# Substitutions in a minibinder against a Sphaeropleales Cx9C protein

The target is a CHCH-CHCH-like Cx9C domain-containing protein from Sphaeropleales, annotated as part of the disulfide relay for import into the mitochondrial intermembrane space. Its site is a largely helical surface, with nonpolar side chains bordered by charged residues and loops.

Target sequence: MADRRATSSELYAMSKHLAVKCSQPEVAYLNCKDKHSHPEDCLQEAKAVIKCSENLLLEMYDKAPQEFKDCVECLDYYTLDLKKCHKELKTLEQAAPLDGK

Starting binder, 90 residues: MSKVFKIIKRIFKGFAEKLKGKEDKKAVVREALEKVEELEKEVKKRIESGENPEEEQALLAILVVLKAVLEEALSADSEEEIDEILSAFR

Predicted structure:
Amino acid sequence: MADRRATSSELYAMSKHLAVKCSQPEVAYLNCKDKHSHPEDCLQEAKAVIKCSENLLLEMYDKAPQEFKDCVECLDYYTLDLKKCHKELKTLEQAAPLDGK
Amino acid sequence: MSKVFKIIKRIFKGFAEKLKGKEDKKAVVREALEKVEELEKEVKKRIESGENPEEEQALLAILVVLKAVLEEALSADSEEEIDEILSAFR
Repeated sequence: MADRRATSSELYAMSKHLAVKCSQPEVAYLNCKDKHSHPEDCLQEAKAVIKCSENLLLEMYDKAPQEFKDCVECLDYYTLDLKKCHKELKTLEQAAPLDGK
Repeated sequence: MSKVFKIIKRIFKGFAEKLKGKEDKKAVVREALEKVEELEKEVKKRIESGENPEEEQALLAILVVLKAVLEEALSADSEEEIDEILSAFR
């Protein structure tokens, strides 16, 4: 699963992990956007955000493959409704802790 | 969170369908980007107010990735590259 972007269900499933583990590239991108108005001006920072999310996707499937798949399937079925997938999301967080390496 | 969550859901769910048959795909991307930036401002306000900060930070993280993808799509050189970039959020 090299170098592919998360689907919407995958992104939702790992959203808490994304907020913790990709904080630095996301803050750098937002700071760049505060200083620059053209999309091209922050393209490098945008690509760093995207790359971090791709690496996190690989990490989810490596560390907690079944737990992540269960979340993705649940969110796919319920059209990204996090409340209906609460149990699956808790199980994922236990298998791949937010502050784990 | 429920209102912004619903809007993000619609952006993800309808994105590929909105692009189907469109002649100016970058116009659709620009429209989506404007909506994402509007939602970003709302979520930042909620984070500052202290309401459900963990959930709002997760939502902001999603919005930032979506914004980055949309800006990459605006810089793309071909419609095939745009389609590939955007189909990832299907």

Binder helix 3 runs across target Leu11, Leu18, Tyr29, Val49 and Ile50. Helix 1 lies against target Tyr12 and the loop from Thr79 to Leu80, while helix 4 reaches target Arg5. All structures and binding effects described here are computed, not measured. Each variant is made from, and compared with, the best design so far, called the incumbent.

## F5M/K13Q/E72Q

F5M/K13Q/E72Q leaves predicted binding essentially unchanged. Binder Met5 keeps target Leu82 but loses target Tyr12, and Gln13 makes no lasting contact. Binder Gln72 trades a salt bridge with target Arg5 for a hydrogen bond to the target's Leu43 backbone and packing against its Lys47. Gains and losses may cancel, and the starting design remains the incumbent.

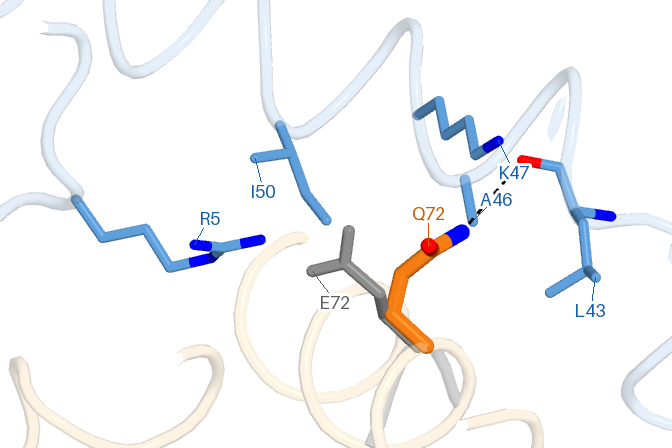
E72Q near target Arg5, Leu43, Lys47 and Ile50, with the old side chain gray, the new one orange and target residues blue. Each close-up shows one of several predicted models, with close polar atoms joined by dashes; the description keeps to bonds found in a majority of the models.

## K9L/K44F/A68M

K9L/K44F/A68M is predicted to bind more weakly, and in a different pose. Binder Leu9 loses the lysine's hydrogen bond to the target's Thr79 backbone. Binder Met68 lies against target Ser15 and Lys16, away from the Tyr29 pocket that held the alanine, and binder Phe44 meets target Ser8 and Leu80. With the whole binder displaced, no single substitution can be blamed.

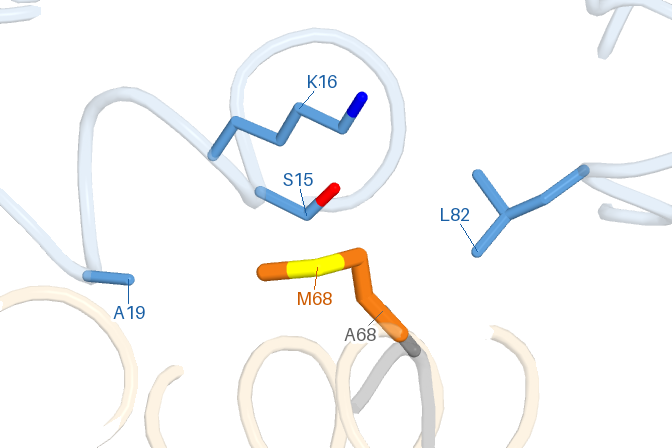
A68M near target Ser15, Lys16, Ala19 and Leu82, with the old binder superimposed on the new pose.

## A61R/E72K

Predicted binding is reduced with A61R/E72K. Binder Arg61 forms a salt bridge with target Glu26 but gives up target Leu18. Binder Lys72 puts a positive charge beside target Arg5, where glutamate supplied an opposite one. Helix 1 also loses contacts with target Tyr12, Thr79 and Leu82, so repulsion and disturbed packing may both contribute.

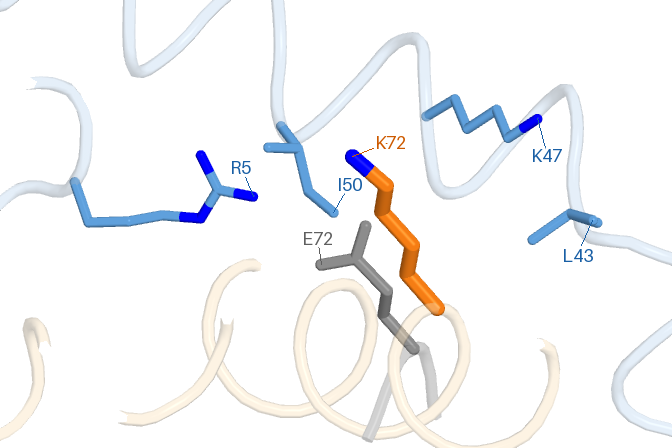
E72K near target Arg5, Leu43, Lys47 and Ile50.

## K44Q

K44Q is predicted to be harmless, and the incumbent stays. Both lysine and glutamine at this binder helix 2 position only graze target Leu30, which probably explains why the charge matters little.

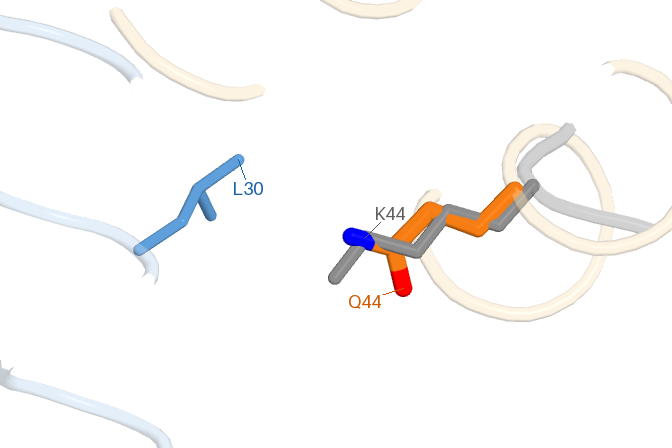
K44Q beside target Leu30.

## F5W/V65I

F5W/V65I is predicted to bind more tightly and becomes the incumbent. Binder Trp5 keeps its packing against target Tyr12 and Leu82 and adds a backbone-mediated hydrogen bond with that tyrosine. Binder Ile65 retains target Leu11 and Leu18 and now reaches target Val49. Both substitutions enlarge a nonpolar side chain already facing a nonpolar surface, plausibly filling spare room, but their effects are not separated.

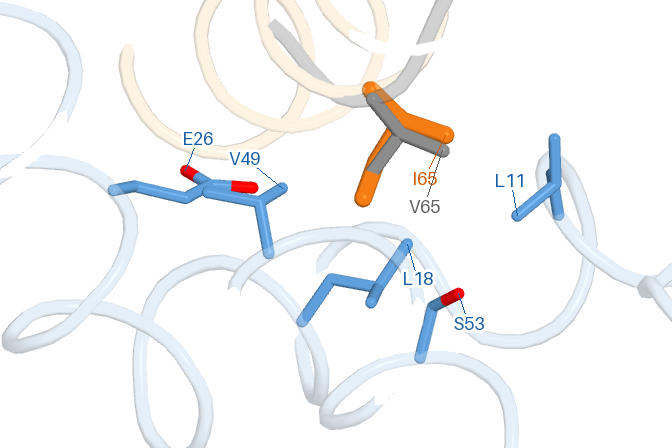
V65I among target Leu11, Leu18, Glu26, Val49 and Ser53.

## K13Y/V69Y/E71A

With K13Y/V69Y/E71A, predicted binding is about the same, and none of the substitutions is kept. Binder Tyr13 lies against target Thr79 and Leu80, as the lysine does. Binder Tyr69 extends beyond target Ile50 to Arg5, Leu11 and the Ala6 backbone. Binder Ala71 forfeits a hydrogen bond to target Tyr29 and a salt bridge with target Lys33, seemingly at little net cost.

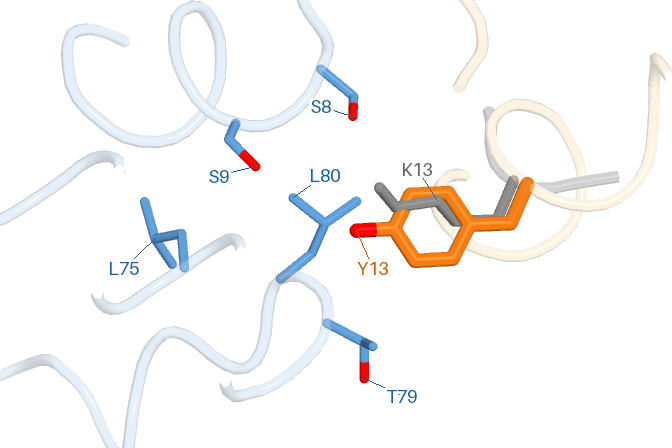
K13Y near target Ser8, Ser9, Thr79 and Leu80.

## L74A/I85T

L74A/I85T is predicted to be harmful. Shortening binder Leu74 removes its packing against target Pro39. Binder Thr85 gains a backbone-mediated hydrogen bond with target Arg5, which the isoleucine only brushes. Both substitutions remove nonpolar bulk, which may cost more than the new bond returns.

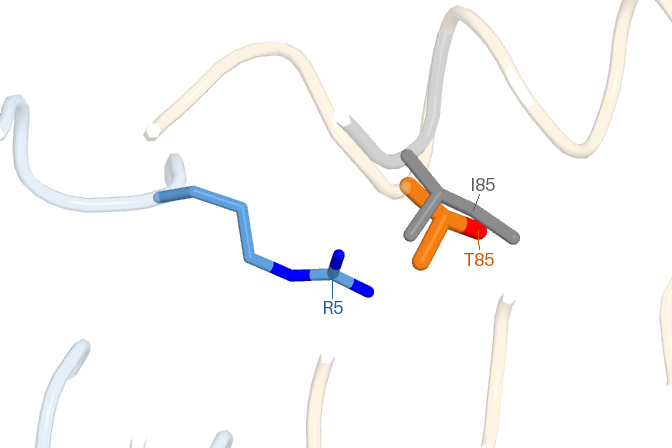
I85T beside target Arg5.

## A68I

A68I alone improves predicted binding and is carried forward. Binder Ile68 contacts the same target residues as the alanine: Tyr29, Ala46, Val49 and Ile50. The likely explanation is that its branched side chain fills this hydrophobic pocket more completely. The gain comes even though neighboring binder Lys67 loses contact with target Tyr29 and Lys33.

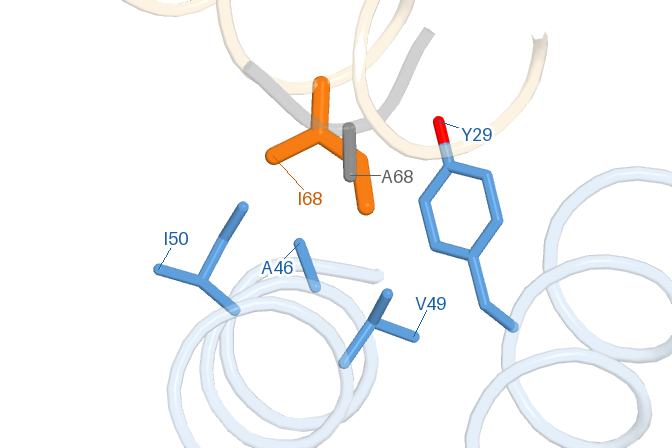
A68I among target Tyr29, Ala46, Val49 and Ile50.

## I8L/K9R

Predicted binding is effectively unchanged by I8L/K9R, so the incumbent stands. Binder Leu8 rests on target Tyr12 just as isoleucine does. Binder Arg9 keeps the hydrogen bond to the target's Thr79 backbone and adds one to its Tyr78 backbone, while binder Trp5 loses its bond with target Tyr12. These conservative substitutions seem to redistribute contacts without net benefit.

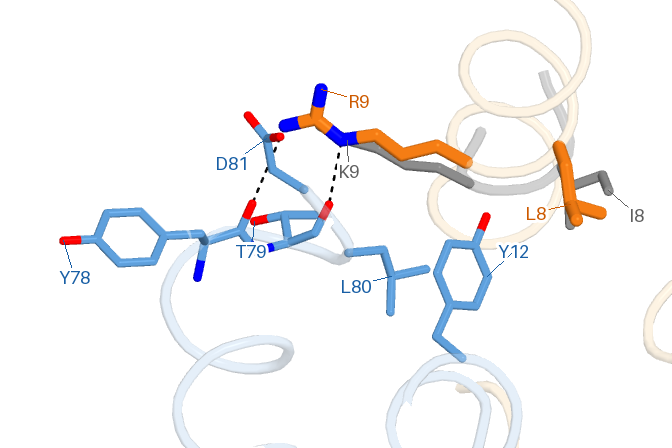
K9R and I8L near target Tyr12, Tyr78, Thr79 and Leu80.

## I8L/K9R/V69Y

The I8L/K9R/V69Y variant is predicted to bind more weakly. Binder Leu8 still meets target Tyr12, but Arg9 makes no hydrogen bond to the target's Tyr78 or Thr79 backbone. Binder Tyr69 presses against target Arg5 and Ile50, which the valine hardly reaches. Since I8L/K9R is neutral on the same incumbent, the comparison implicates the tyrosine.

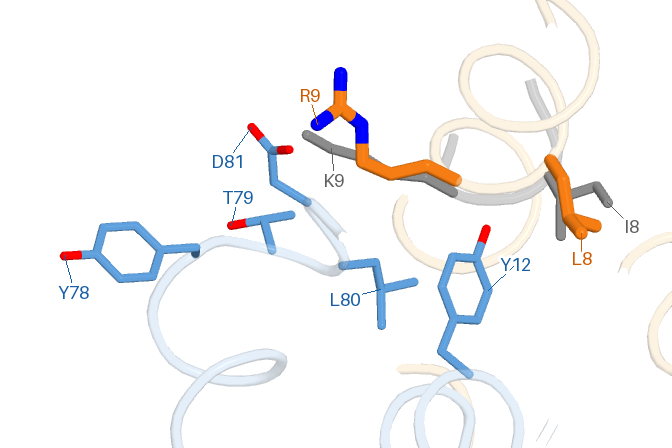
K9R and I8L beside target Tyr12 and the loop from Tyr78 to Asp81.

## K44S/L60V/I68N

Predicted binding falls sharply with K44S/L60V/I68N, and no reliable pose emerges. In the incumbent, binder Lys44 is peripheral, Leu60 covers target Leu30, and Ile68 fills the pocket at target Tyr29. Burying a polar asparagine there is a plausible cause, although the shorter valine and the serine may contribute.

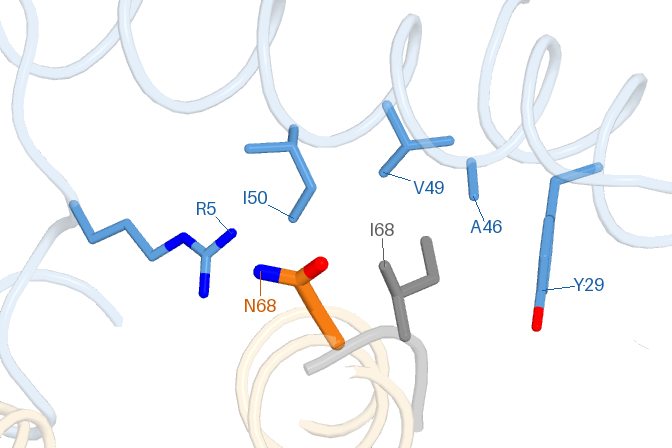
I68N near target Tyr29, Ala46, Val49 and Ile50, with the variant superimposed on the earlier design's pose.

## A61V/I68L/E71P

A61V/I68L/E71P is predicted to be very harmful, and the model cannot place the binder with confidence. Binder Pro71 removes the glutamate's bonds to target Tyr29 and Lys33, but alanine is tolerated there in an earlier combination, so distortion of helix 3 is a likelier problem. Binder Val61 could also crowd target Leu18 and Ala19, and Leu68 may fit its pocket differently.

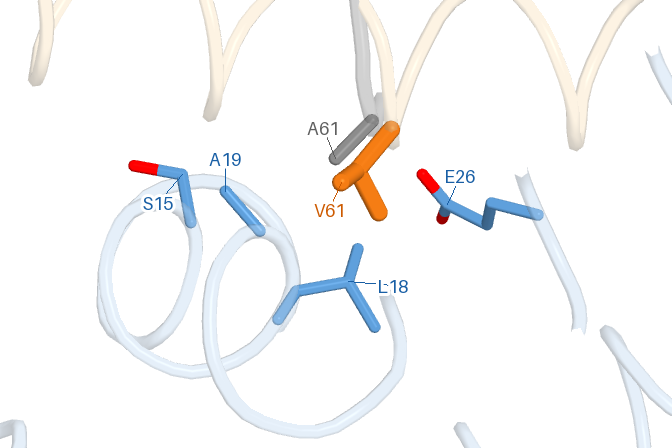
A61V near target Ser15, Leu18, Ala19 and Glu26, with the variant superimposed on the earlier design's pose.

## Q57M/A61G/V64Y

Q57M/A61G/V64Y greatly reduces predicted binding. Binder position 57 remains marginal to target Ala19, while Gly61 loses the alanine's packing against target Leu18 and Ala19. Binder Tyr64 meets the same target residues as valine (Glu26, Tyr29 and Leu30) with far more bulk. A cavity beside an oversized ring could unseat helix 3, consistent with binder Glu54 losing its salt bridge to target Lys16 and binder Leu60 leaving target Leu30.

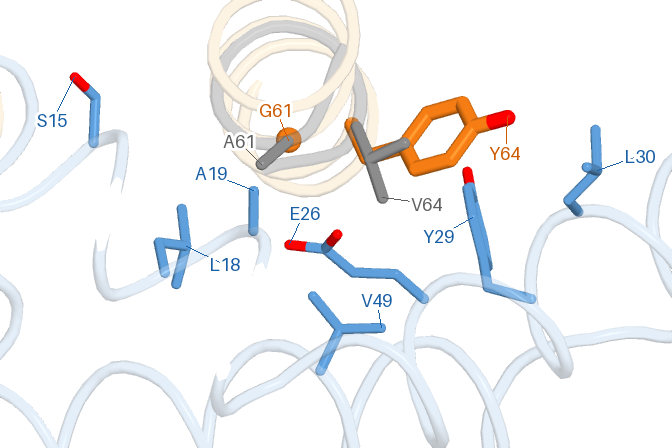
V64Y and A61G near target Leu18, Ala19, Glu26, Tyr29 and Leu30.

## V69Y

On its own, V69Y is predicted to be harmful. Binder Tyr69 gains packing against target Arg5 and Ile50 and a hydrogen bond to the target's Ala6 backbone, while binder Phe12 loses target Leu80. The contacts do not readily explain the decline. Tyrosine is tolerated alongside K13Y/E71A, before A68I, so its cost may depend on its surroundings.

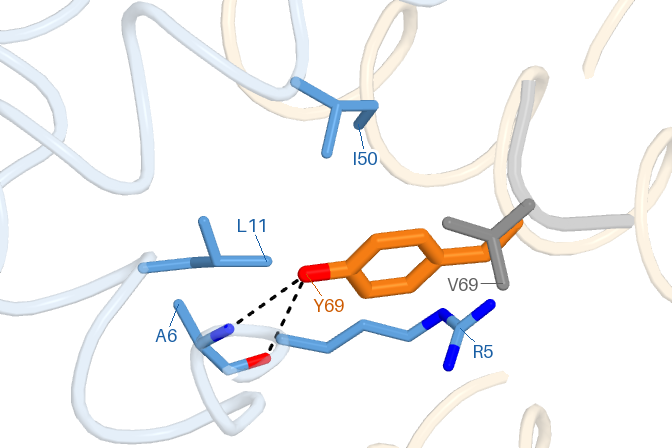
V69Y near target Arg5, Ala6, Leu11 and Ile50.

## I62Y/V64K/E72Q

I62Y/V64K/E72Q is predicted to bind far more weakly, with no dependable pose. Binder Tyr62 may be too large for the isoleucine's place against target Tyr12 and Ser15. Binder Lys64 brings a charge to where valine packs against target Tyr29 and Leu30, albeit near target Glu26. E72Q removes the salt bridge with target Arg5 but appears earlier in a neutral variant, making it the weaker suspect.

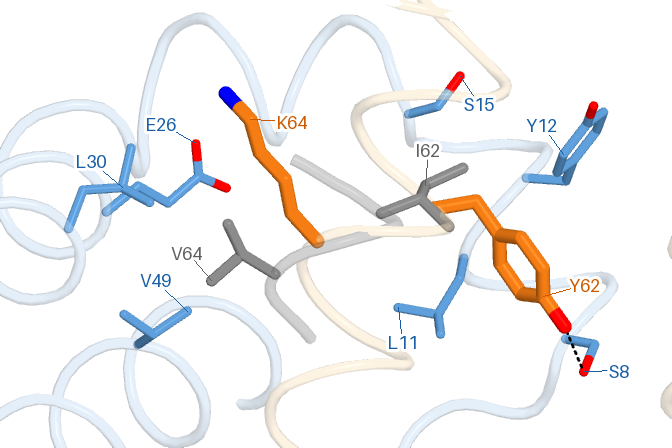
I62Y and V64K near target Leu11, Tyr12, Ser15, Glu26 and Leu30.

## F12Y/A58D/F89I

A large reduction in predicted binding follows F12Y/A58D/F89I. The binder's new tyrosine keeps target Ser8 but loses target Leu11, Tyr12 and Leu80, and binder Ile89 only skims target Ser8. Binder Asp58 forms a salt bridge with target Lys16 as binder Glu54 loses its own. The bridge is thus only relocated, and fitting a carboxylate into the alanine's close contact may be costly.

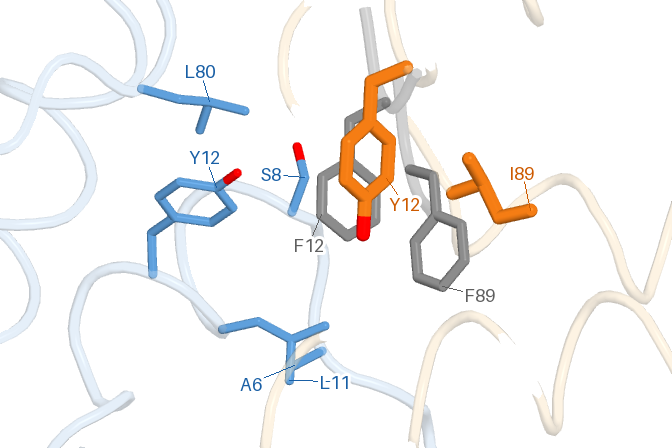
F12Y and F89I near target Ala6, Ser8, Leu11, Tyr12 and Leu80.

## S75M

S75M leaves predicted binding about where it is and is not adopted. Binder Met75 reaches target Pro39, Glu40 and Leu43, whereas the serine has no persistent contact. Packing at this edge of the site apparently adds little by itself.

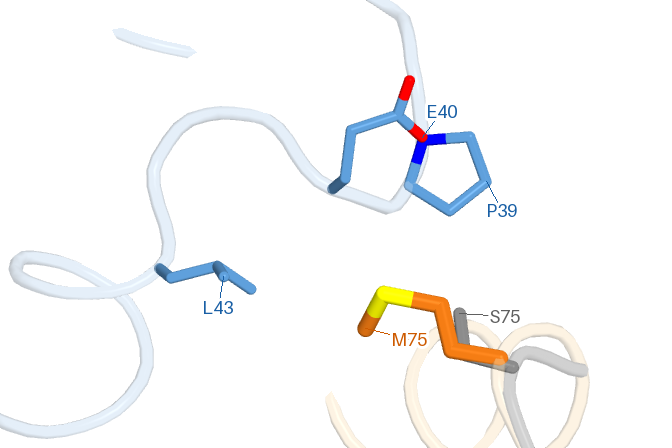
S75M near target Pro39, Glu40 and Leu43.

## F12L/S75M/A88Q

Predicted binding is improved by F12L/S75M/A88Q, which becomes the incumbent. Binder Met75 again meets target Pro39, Glu40 and Leu43. Binder Gln88 lies along target Arg5 and hydrogen-bonds to the target's Ala6 backbone, replacing the alanine's backbone bond with target Ser8; binder Phe89 now bonds to that serine. Binder Leu12 keeps only target Ser8. Because S75M alone is neutral, the gain presumably needs F12L, A88Q or both.

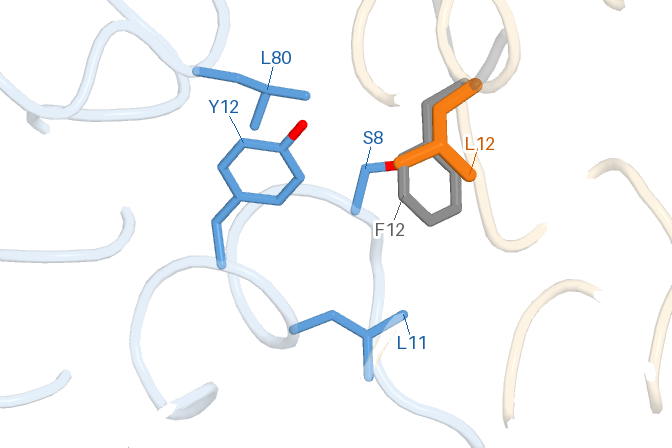
F12L near target Ser8, Leu11, Tyr12 and Leu80.

## K9R/Q57K/V69Y

K9R/Q57K/V69Y is predicted to bind more weakly and is not retained. Binder Arg9 loses the hydrogen bond to the target's Thr79 backbone, Lys57 stays at the fringe of target Ala19, and Tyr69 again contacts target Arg5 and Ile50. The salt bridge from binder Glu54 to target Lys16 also disappears. The outcome agrees with V69Y alone, though it does not isolate the tyrosine.

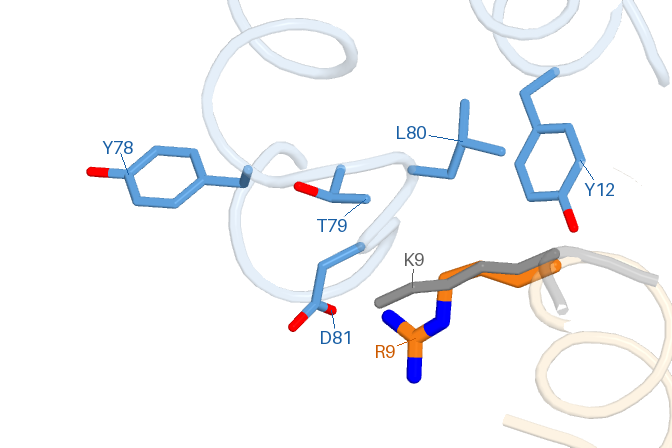
K9R near target Tyr12, Tyr78, Thr79 and Leu80.

## The resulting design

The best design carries F5W/F12L/V65I/A68I/S75M/A88Q. It is predicted to bind much more tightly than the starting binder, with a confidently modelled interface.

Final sequence: MSKVWKIIKRILKGFAEKLKGKEDKKAVVREALEKVEELEKEVKKRIESGENPEEEQALLAILVILKIVLEEALMADSEEEIDEILSQFR

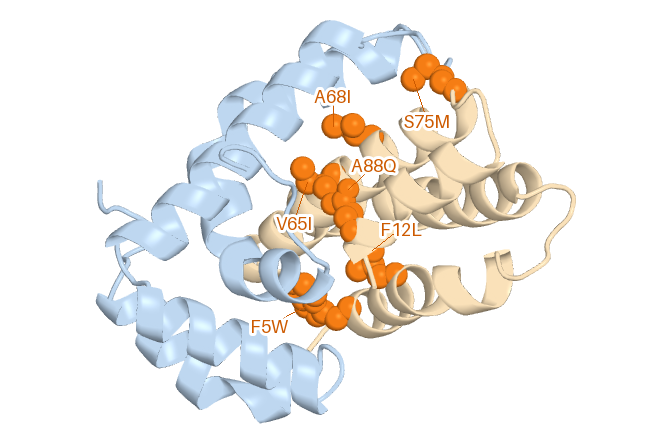
The whole final complex, with the target pale blue, the binder pale orange and side chains that differ from the start as orange spheres.

## What the target wants from a binder

The predictions favor a closely fitted nonpolar face on binder helix 3. The clearest preference is isoleucine at position 68, in the pocket formed by target Tyr29, Ala46, Val49 and Ile50, as A68I is the only substitution to help on its own. Binder Ile65 against target Leu11 and Trp5 against target Tyr12 and Leu82 are favored as a pair. The best design also keeps alanine at 58 and 61 and aliphatic side chains at 60, 62 and 64. Every variant altering these is predicted to bind more weakly, though always with other substitutions present.

Around this core, the predictions favor keeping binder Lys9 by the target's Thr79 backbone and Leu74 near target Pro39, with Leu12, Met75 and Gln88 introduced together. Binder glutamates 54, 71 and 72 pair with target Lys16, Lys33 and Arg5, respectively, although Glu71 and Glu72 can each be lost in a neutral combination.

The predictions argue against tyrosine at binder position 69 alongside Ile68 and, less directly, against a positive charge facing target Arg5, proline or glycine within helix 3, and polar or oversized side chains in the core. Added contacts alone do not ensure tighter predicted binding; the clearest gain comes where a nonpolar side chain fits an existing pocket.